# Reading side-chain substitutions in a nanobody against a DUF4259 protein

The target is a DUF4259 domain-containing protein from Corynebacterium, possibly just one domain of it. The binding site spans helices and loops and mixes charged side chains with hydrophobic ones.

Target sequence: MSGWEAEVFEVESNIDLLDELADLDSESIVEEVSDLVRIAAEQGAQAEEQDNAQLAATLLAIWAGAPFSDRELAQDYPFILGLRGRGEEDIREIAAGLLEQVESDEDLDAYIEALS

Starting nanobody (VHH) sequence: QVQLVESGGGLVQAGGSLRLSCAASGYTFNIVWVGWYRQAPGKERELVAGIVWENGKTYYADSVKGRFTISRDNAKNTVYLQMNSLKPEDTAVYYCAADVDEEVLQEYWGQGTQVTVSS

Folding the sequences together gives this model.
Amino acid sequence: MSGWEAEVFEVESNIDLLDELADLDSESIVEEVSDLVRIAAEQGAQAEEQDNAQLAATLLAIWAGAPFSDRELAQDYPFILGLRGRGEEDIREIAAGLLEQVESDEDLDAYIEALS
Amino acid sequence: QVQLVESGGGLVQAGGSLRLSCAASGYTFNIVWVGWYRQAPGKERELVAGIVWENGKTYYADSVKGRFTISRDNAKNTVYLQMNSLKPEDTAVYYCAADVDEEVLQEYWGQGTQVTVSS
């Protein structure tokens, strides 16, 4: 398990976001995740909005091929792995930019590379 | 270390039914999730249905809800997709994919089986 995976998925506001996404259909999940990334890049984000944008960018990275290792989350939120291949190219570039700005001791290279 | 083989595809008239099978072999005890995907010519591959291995929780694309049913036979390590009320827009190559717990969730794909629905 990567340390970034543990860090981003443990945040309470991100668990709340996963629960909200789980109630949506696949097209709506992709749209919401994309919107979170786009809004954060355009307007900035702080606190919970920043946490949610980082989770959204990480989900886009996973859908673009980044690794994921949490068996329990994969079972509870099948869309984490079930939507691989989704995500438009322009949103992936924005997501990569957001992850490049993350201040963390953890290595995010695999996620940023998947988005490129 | 997991192999997936799809079968059951073919030609069927609109309104008909087909049952797809995805037989898993190899080190199958670490399977976490199995999904059926489809890809029509010129379109992106899309998730059709999925099943969580341990507890049987299922997912369906909105376009197939009420018409398709995913299920699993634990004794045979086989996942089924029962497709009823088929429409021409269901025409695609159908793939099964498994996520297997091998330190990361490793993805394995089958070769695909063609489903063609004629009007």
């Amino acid at each position: 398990m990567s340390g970034w995976e543990a860090e981003v998925f443990e945040v309470e506001s991100n668990i709340d976001l996963l629960d909200e996404l789980a109630d949506l259909d696949s097209e709506s999940i992709v749209e919401e995740v994309s919107d979170l990334v786009r809004i954060a890049a355009e307007q900035g984000a702080q606190a919970e909005e920043q946490d949610n944008a980082q989770l959204a960018a990480t989900l886009l990275a996973i859908w673009a091929g980044a690794p994921f290792s949490d068996r329990e989350l994969a079972q509870d939120y099948p869309f984490i792995l079930g939507l691989r291949g989704r995500g438009e190219e322009d949103i992936r570039e924005i997501a990569a930019g957001l992850l490049e700005q993350v201040e963390s001791d953890e290595d995010l290279d695999a996620y940023i590379e998947a988005l490129s | 270390q997991v192999q997936l083989v799809e079968s059951g595809g073919g030609l069927v008239q609109a309104g008909g039914s087909l049952r797809l099978s995805c037989a898993a072999s190899g080190y199958t005890f670490n399977i976490v999730w199995v999904g059926w995907y489809r890809q029509a010519p010129g379109k992106e591959r899309e998730l059709v249905a999925g099943i969580v291995w341990e507890n049987g929780k299922t997912y369906y694309a909105d376009s197939v809800k009420g018409r398709f049913t995913i299920s699993r036979d634990n004794a045979k390590n086989t996942v089924y997709l029962q497709m009823n009320s088929l429409k021409p827009e269901d025409t695609a190559v159908y793939y099964c994919a498994a996520d297997v717990d091998e330190e990361v969730l490793q993805e394995y794909w089958g070769q695909g089986t063609q489903v063609t629905v004629s009007s």

Numbering runs sequentially along each chain and follows no antibody scheme. Every structure here, and every gain, loss or tie, is a computational estimate rather than a measurement.

Initially, the binder's CDR3 loop meets the target's Pro67–Ser69 stretch, Arg71, Leu81 and Arg84, while CDR2 meets target Gln75 and Pro78. CDR1 and the framework add further contacts. All substitutions are in the binder, and each variant is compared with the baseline, the best design so far.

## p.Asp101Arg/p.Leu105Gly

Problem: What happens when CDR3 has one charge reversed and one side chain removed?

Solution: Computed binding goes down sharply, and the model cannot place the binder reliably. Binder Asp101 has a salt bridge with target Arg71, which arginine would probably repel. Glycine cannot reproduce binder Leu105's packing against target Phe68, Ser69 and Leu81. Either change could be responsible.

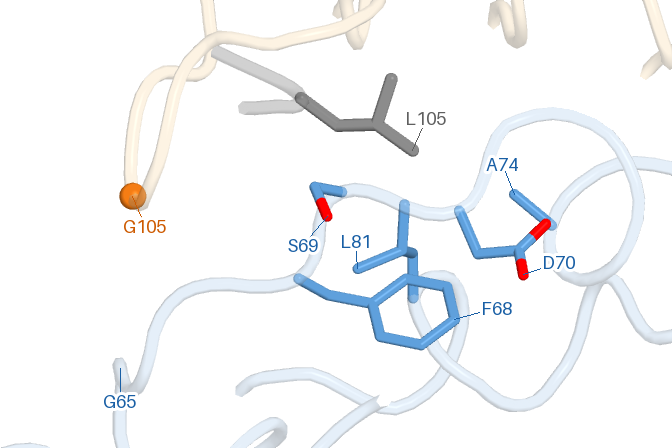
p.Leu105Gly laid onto the earlier pose near target Phe68, Ser69 and Leu81, with the old side chain gray, the new one orange and target residues blue. Here and below, any dashes link polar atoms that lie close in one sampled model; the text follows the consensus of the predictions, so the two can differ.

## p.Glu54Gln/p.Lys57Asn

Problem: How does CDR2 fare with neutral amides replacing two charged residues?

Solution: The variant badly underperforms in silico, with no trustworthy pose. In the baseline, binder Glu54 hydrogen-bonds to target Gln75, while Lys57 only grazes target Asp76 and Pro78. Glutamine can also hydrogen-bond, so charge may matter here, but the two effects cannot be separated.

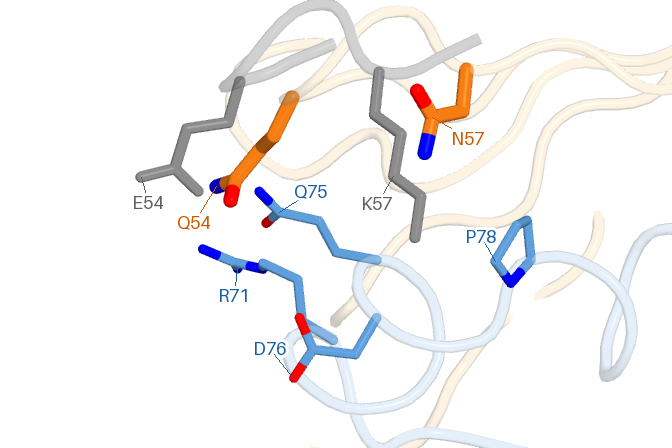
p.Glu54Gln/p.Lys57Asn near target Arg71, Gln75, Asp76 and Pro78.

## p.Leu105Phe

Problem: What does an aromatic ring do at this CDR3 position?

Solution: Predicted binding is improved. Phenylalanine keeps leucine's contacts, including the backbone hydrogen bond with target Phe68, and also reaches target Asp70, Arg71 and Ala74. The broad ring probably fills this surface more completely. Binder Trp109 also gains contact with target Arg84. Phe105 enters the baseline.

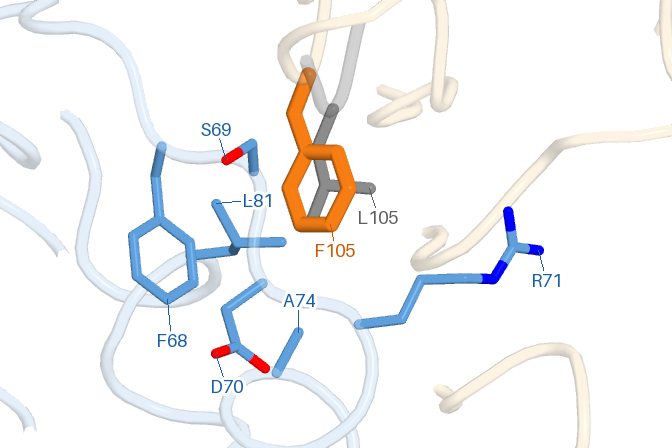
p.Leu105Phe among target Phe68, Ser69, Asp70, Arg71, Ala74 and Leu81.

## p.Ala97Tyr

Problem: How does the model respond to a much larger residue at the base of CDR3?

Solution: The substitution is expected to hurt. Alanine only brushes target Arg84, whereas tyrosine hydrogen-bonds to it, and binder Tyr37 gains a bond to the target's Leu81 backbone. However, binder Tyr37 and Trp109 both stop packing against that arginine. Crowding may cost more than the new bonds provide.

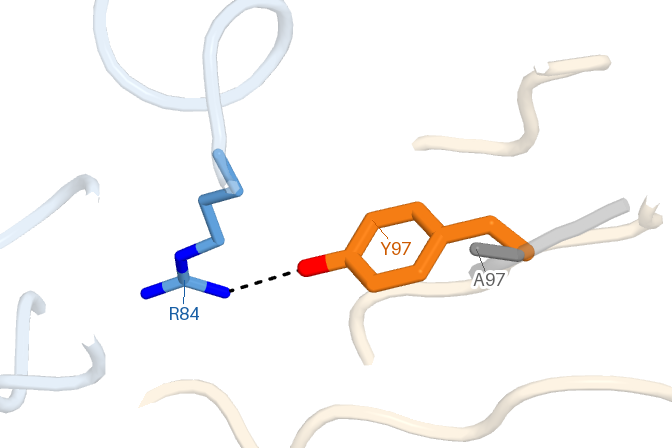
p.Ala97Tyr beside target Arg84.

## p.Glu107Leu

Problem: What follows when this CDR3 acid becomes hydrophobic?

Solution: The variant is less likely to bind, by the model. Leucine still rests against target Arg84 but loses glutamate's salt bridge, and binder Tyr37 and Trp109 again lose their packing there. A side chain with no polar group seems a poor match for this spot.

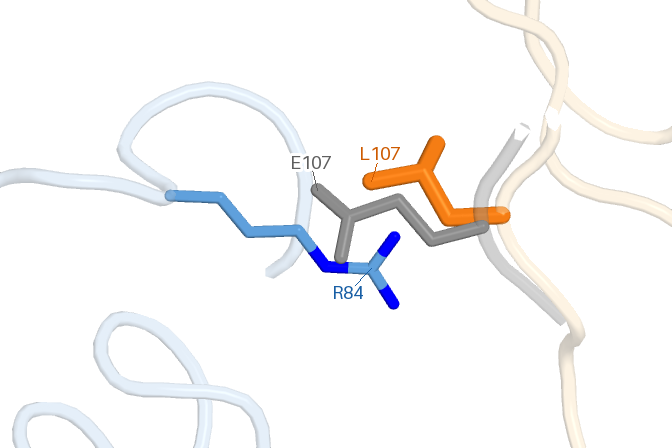
p.Glu107Leu beside target Arg84.

## p.Lys57Tyr/p.Asp101Glu

Problem: What comes of pairing an aromatic in CDR2 with a longer acid in CDR3?

Solution: Predicted binding is greatly reduced, and no dependable complex emerges. Binder Lys57 lies at the fringe of target Gln75 and Asp76, and Asp101 pairs with target Arg71. Glutamate preserves the charge, which makes tyrosine the likelier suspect, though neither is tested alone.

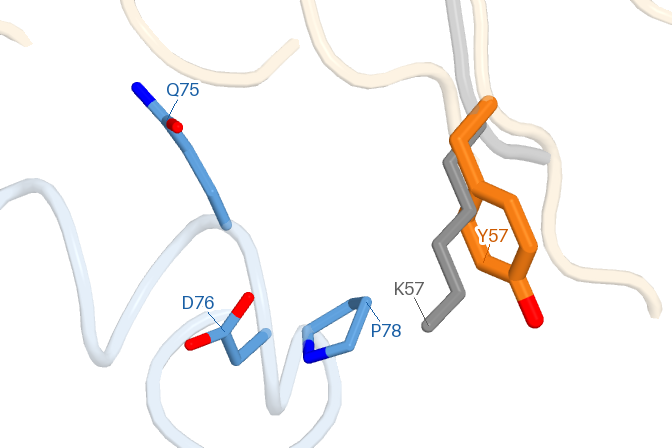
p.Lys57Tyr laid onto the earlier pose near target Gln75, Asp76 and Pro78.

## p.Asp99Tyr/p.Val104Gly

Problem: How does CDR3 fare when one residue grows and another shrinks?

Solution: Computed binding goes down. Binder Tyr99 hydrogen-bonds to the target's Leu81 backbone but gives up aspartate's salt bridge with target Arg84, and three other binder residues stop packing against that arginine. Glycine also loses valine's packing against target Pro67 and Ser69. Both changes plausibly contribute.

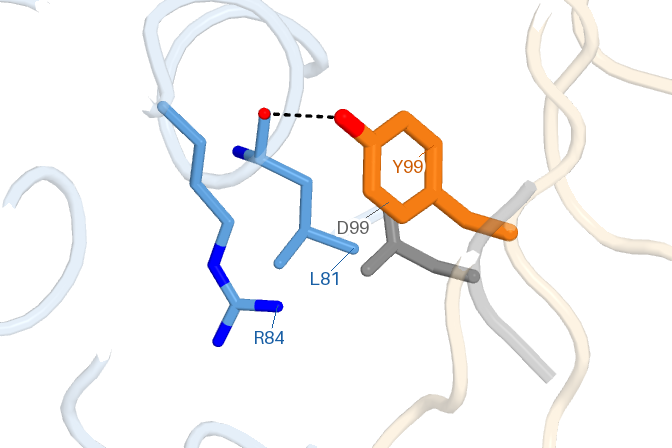
p.Asp99Tyr beside target Leu81 and Arg84.

## p.Glu54Lys

Problem: What does a single charge reversal in CDR2 do?

Solution: The variant is far less likely to bind, by the model, which finds no convincing pose. The original glutamate hydrogen-bonds to target Gln75, with target Arg71 nearby. Lysine cannot accept that bond and may be repelled by the arginine.

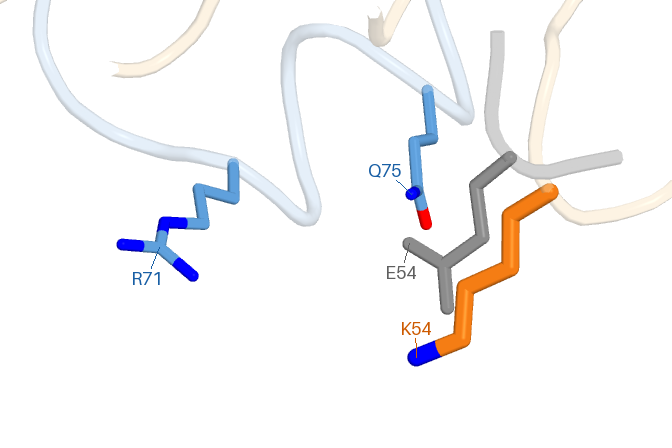
p.Glu54Lys near target Arg71 and Gln75.

## p.Asp99Glu

Problem: What is the effect of lengthening this CDR3 acid by one methylene group?

Solution: Computed binding goes up substantially. Glutamate retains the contact with target Leu81 and the salt bridge with target Arg84, and now packs against that arginine too. Its reach may suit this particular baseline, but a few contacts disappear elsewhere, so the size of the gain is not fully explained. Glu99 is carried forward.

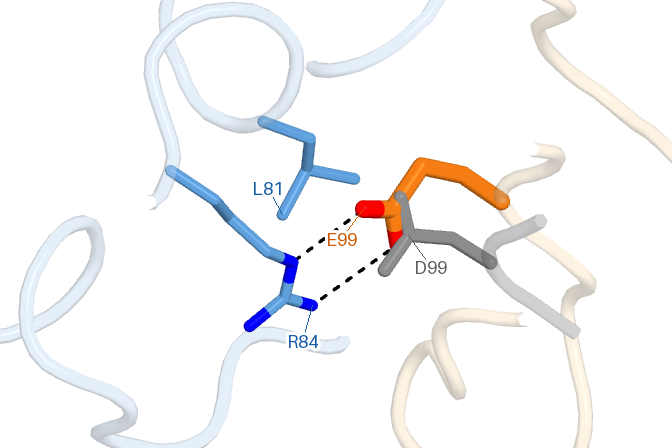
p.Asp99Glu beside target Leu81 and Arg84.

## p.Gln106Glu

Problem: What happens when a CDR3 amide becomes an acid of similar shape?

Solution: Predicted binding is essentially unchanged. Neither residue makes lasting contact with the target, so the added charge apparently has little to act on. The baseline keeps Gln106.

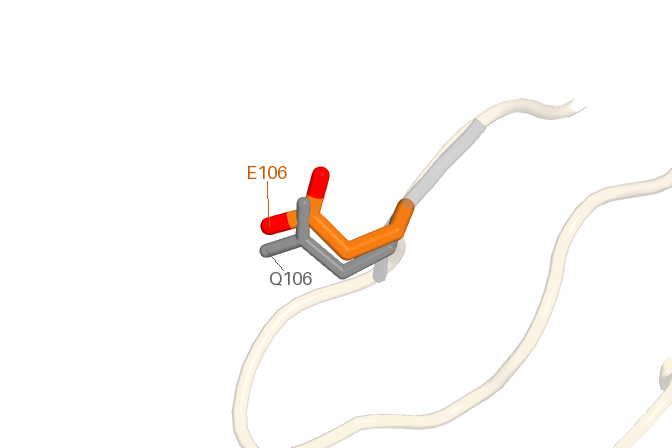
p.Gln106Glu, with no target residue close enough to be drawn.

## p.Asp101Glu/p.Glu107Arg

Problem: How does CDR3 fare with one acid lengthened and another made basic?

Solution: The variant outperforms the baseline in silico. Binder Glu101 keeps the salt bridge with target Arg71 and adds packing against it. Binder Arg107 hydrogen-bonds to the target's Leu81 backbone, despite sitting near the like charge of target Arg84. The new contacts may outweigh that repulsion, though neither substitution can be credited alone. Both join the baseline.

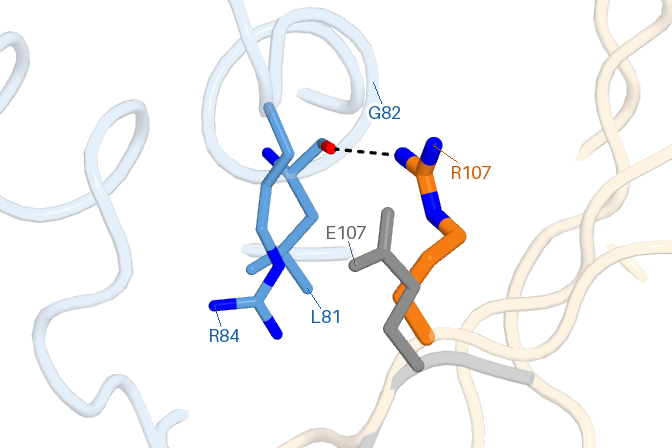
p.Glu107Arg near target Leu81, Gly82 and Arg84.

## p.Glu54Ser/p.Arg107Ile

Problem: What results from a small polar residue in CDR2 and a branched hydrophobe in CDR3?

Solution: Predicted binding is reduced. Binder Glu54 by now forms a salt bridge with target Arg71, which serine trades for a hydrogen bond to target Gln75. Isoleucine lies against target Arg84 but cannot bond to the target's Leu81 backbone. Either lost polar interaction could account for the decline.

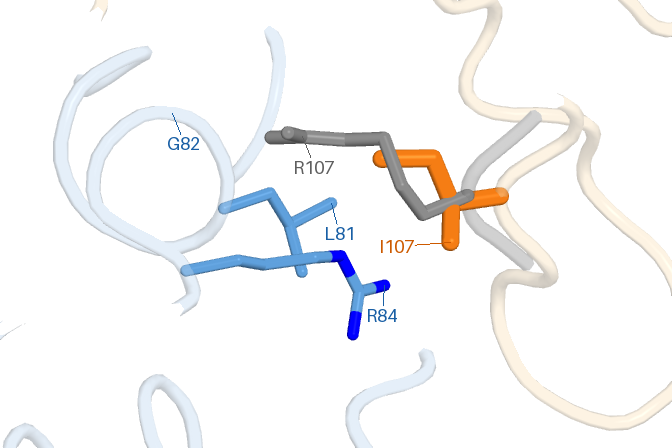
p.Arg107Ile near target Leu81, Gly82 and Arg84.

## p.Phe105Leu

Problem: How does the original CDR3 leucine perform in the current baseline?

Solution: Computed binding drops steeply. The backbone hydrogen bonds to target Phe68 and Arg84 survive, but contact with target Arg71 and Ala74 is lost, and binder Val104 no longer rests against target Phe68. This mirrors the forward substitution and supports the inference that the ring's coverage matters.

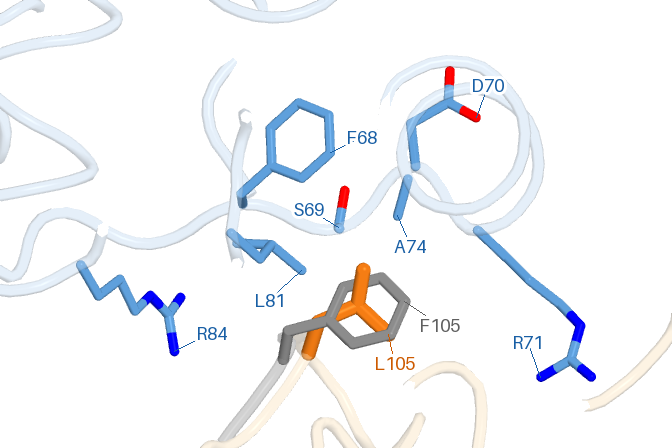
p.Phe105Leu among target Phe68, Ser69, Asp70, Arg71, Ala74, Leu81 and Arg84.

## p.Glu99Val

Problem: What does a short, nonpolar side chain do at this CDR3 position?

Solution: It is expected to hurt severely, and the pose becomes unreliable. Glutamate touches target Leu81 and forms a salt bridge with target Arg84. Valine could offer hydrophobic contact but no charge, suggesting that the salt bridge anchors the loop.

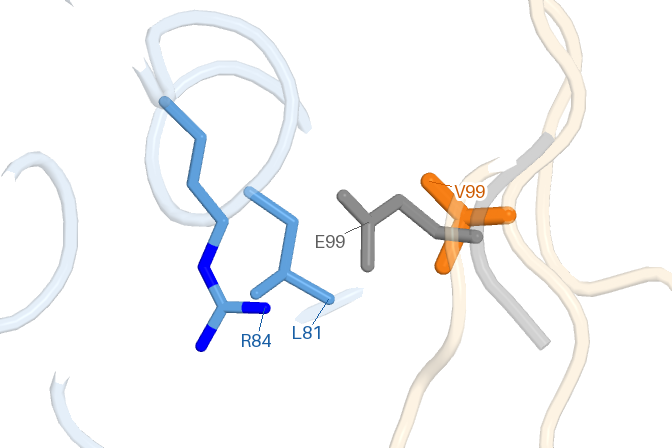
p.Glu99Val beside target Leu81 and Arg84.

## p.Tyr59Met

Problem: What happens when a CDR2 aromatic gives way to a flexible hydrophobe?

Solution: The variant performs about level with the baseline in silico. Tyrosine hydrogen-bonds to target Asp25 and Ser26, whereas methionine settles against target Pro78 and Phe79. Binder Glu44 also loses its salt bridge with target Arg86. New packing seems to offset the lost polar contacts, and Tyr59 stays.

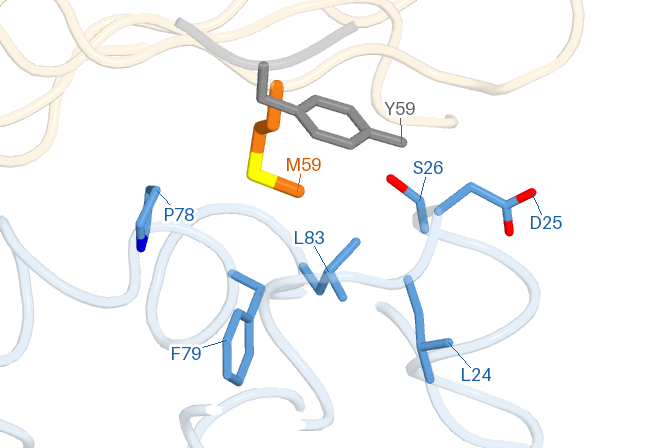
p.Tyr59Met near target Asp25, Ser26, Pro78 and Phe79.

## p.Val104Pro

Problem: How does CDR3 respond to a residue that restricts its backbone?

Solution: Predicted binding is strongly reduced. Proline keeps valine's contact with target Pro67 but loses target Phe68, and binder Tyr59 and Asp62 lose hydrogen bonds to target Asp25. Proline's ring may distort the loop next to binder Phe105 and shift the whole nanobody.

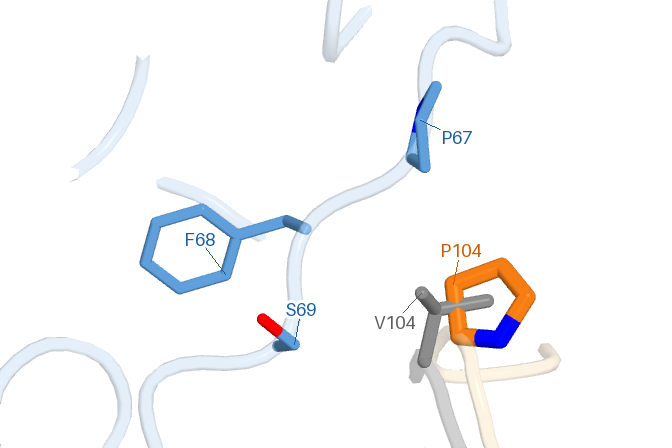
p.Val104Pro beside target Pro67, Phe68 and Ser69.

## p.Glu99Asp/p.Glu101Asp

Problem: What follows when both of these CDR3 acids are shortened?

Solution: Computed binding holds roughly steady. Binder Asp99 still pairs with target Arg84, and Asp101 with target Arg71, while gains and losses elsewhere appear to balance. Charge seems more important than length here, so the earlier benefit of Glu99 may depend on its surroundings. The baseline retains both glutamates.

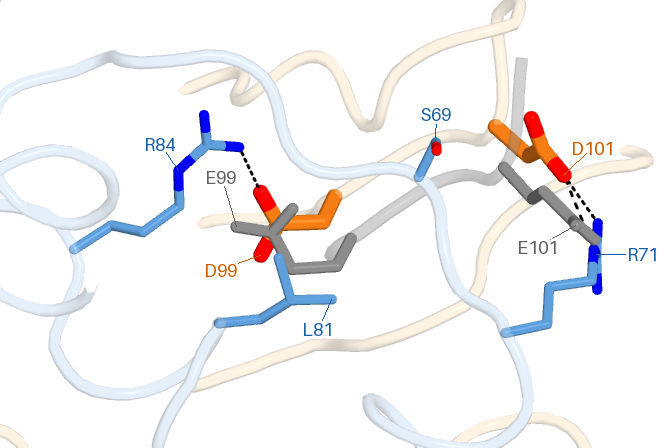
p.Glu99Asp/p.Glu101Asp near target Ser69, Arg71, Leu81 and Arg84.

## p.Val52Ala/p.Arg107Gly

Problem: What is the effect of trimming side chains in both CDR2 and CDR3?

Solution: The variant underperforms in silico by a wide margin. Alanine gives up valine's packing against target Gln75 and Pro78. Glycine loses arginine's bond to the target's Leu81 backbone and only skims target Arg84. Two parts of the interface probably loosen, in unknown proportion.

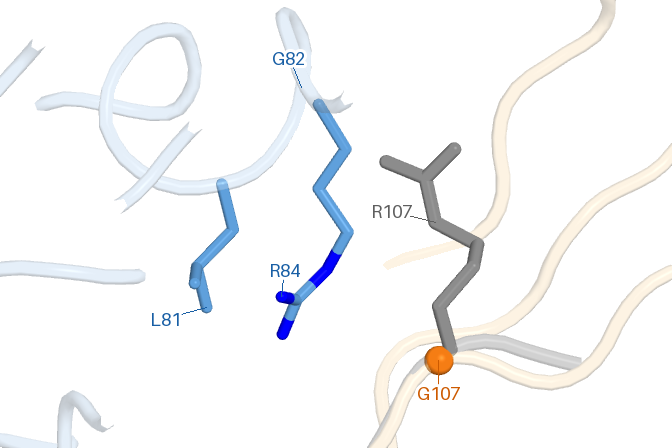
p.Arg107Gly near target Leu81, Gly82 and Arg84.

## p.Glu101Asn/p.Arg107Thr

Problem: How do two neutral polar residues compare with two charged ones in CDR3?

Solution: The pair is expected to hurt. Asparagine replaces the salt bridge to target Arg71 with a hydrogen bond to the target's Ser69 backbone. Threonine hydrogen-bonds to target Arg84 instead of the target's Leu81 backbone. These new bonds, even with a like-charge pairing removed, apparently fail to repay the losses.

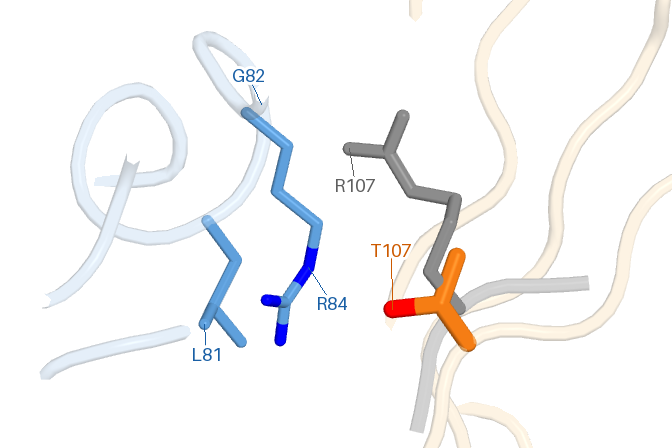
p.Arg107Thr near target Leu81, Gly82 and Arg84.

## The resulting design

The best design overall carries p.Asp99Glu/p.Asp101Glu/p.Leu105Phe/p.Glu107Arg, all in CDR3. It far outperforms the starting nanobody in silico, and its interface is predicted with confidence.

Final sequence: QVQLVESGGGLVQAGGSLRLSCAASGYTFNIVWVGWYRQAPGKERELVAGIVWENGKTYYADSVKGRFTISRDNAKNTVYLQMNSLKPEDTAVYYCAAEVEEEVFQRYWGQGTQVTVSS

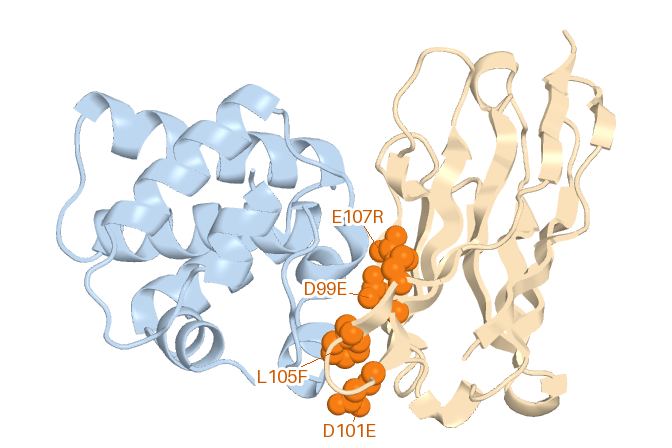
The whole final complex, with the target pale blue, the binder pale orange and side chains that differ from the start as orange spheres.

## What this target wants from a binder

The predictions favor acids facing the target's two central arginines: binder position 99 for Arg84, and positions 101 and 54 for Arg71. Glutamate serves at all three, and aspartates at 99 and 101 together do about as well in the final context. They also favor phenylalanine over leucine at binder position 105, where the ring spans target Phe68, Ser69, Arg71, Ala74 and Leu81. Valine beside it at 104 covers target Pro67 and Phe68.

At binder position 107, the best design has an arginine that reaches the target's Leu81 backbone, though that substitution is never tested alone. Evidence for keeping binder Val52 and Lys57 likewise comes only from paired substitutions. Binder position 59 tolerates methionine, and 106 tolerates glutamate.

The predictions disfavor lysine at binder position 54, tyrosine at 97, loss of the acid at 99, proline at 104 and leucine at 107. Several weaker variants gain hydrogen bonds, so a new bond is best weighed against the packing and salt bridges it displaces.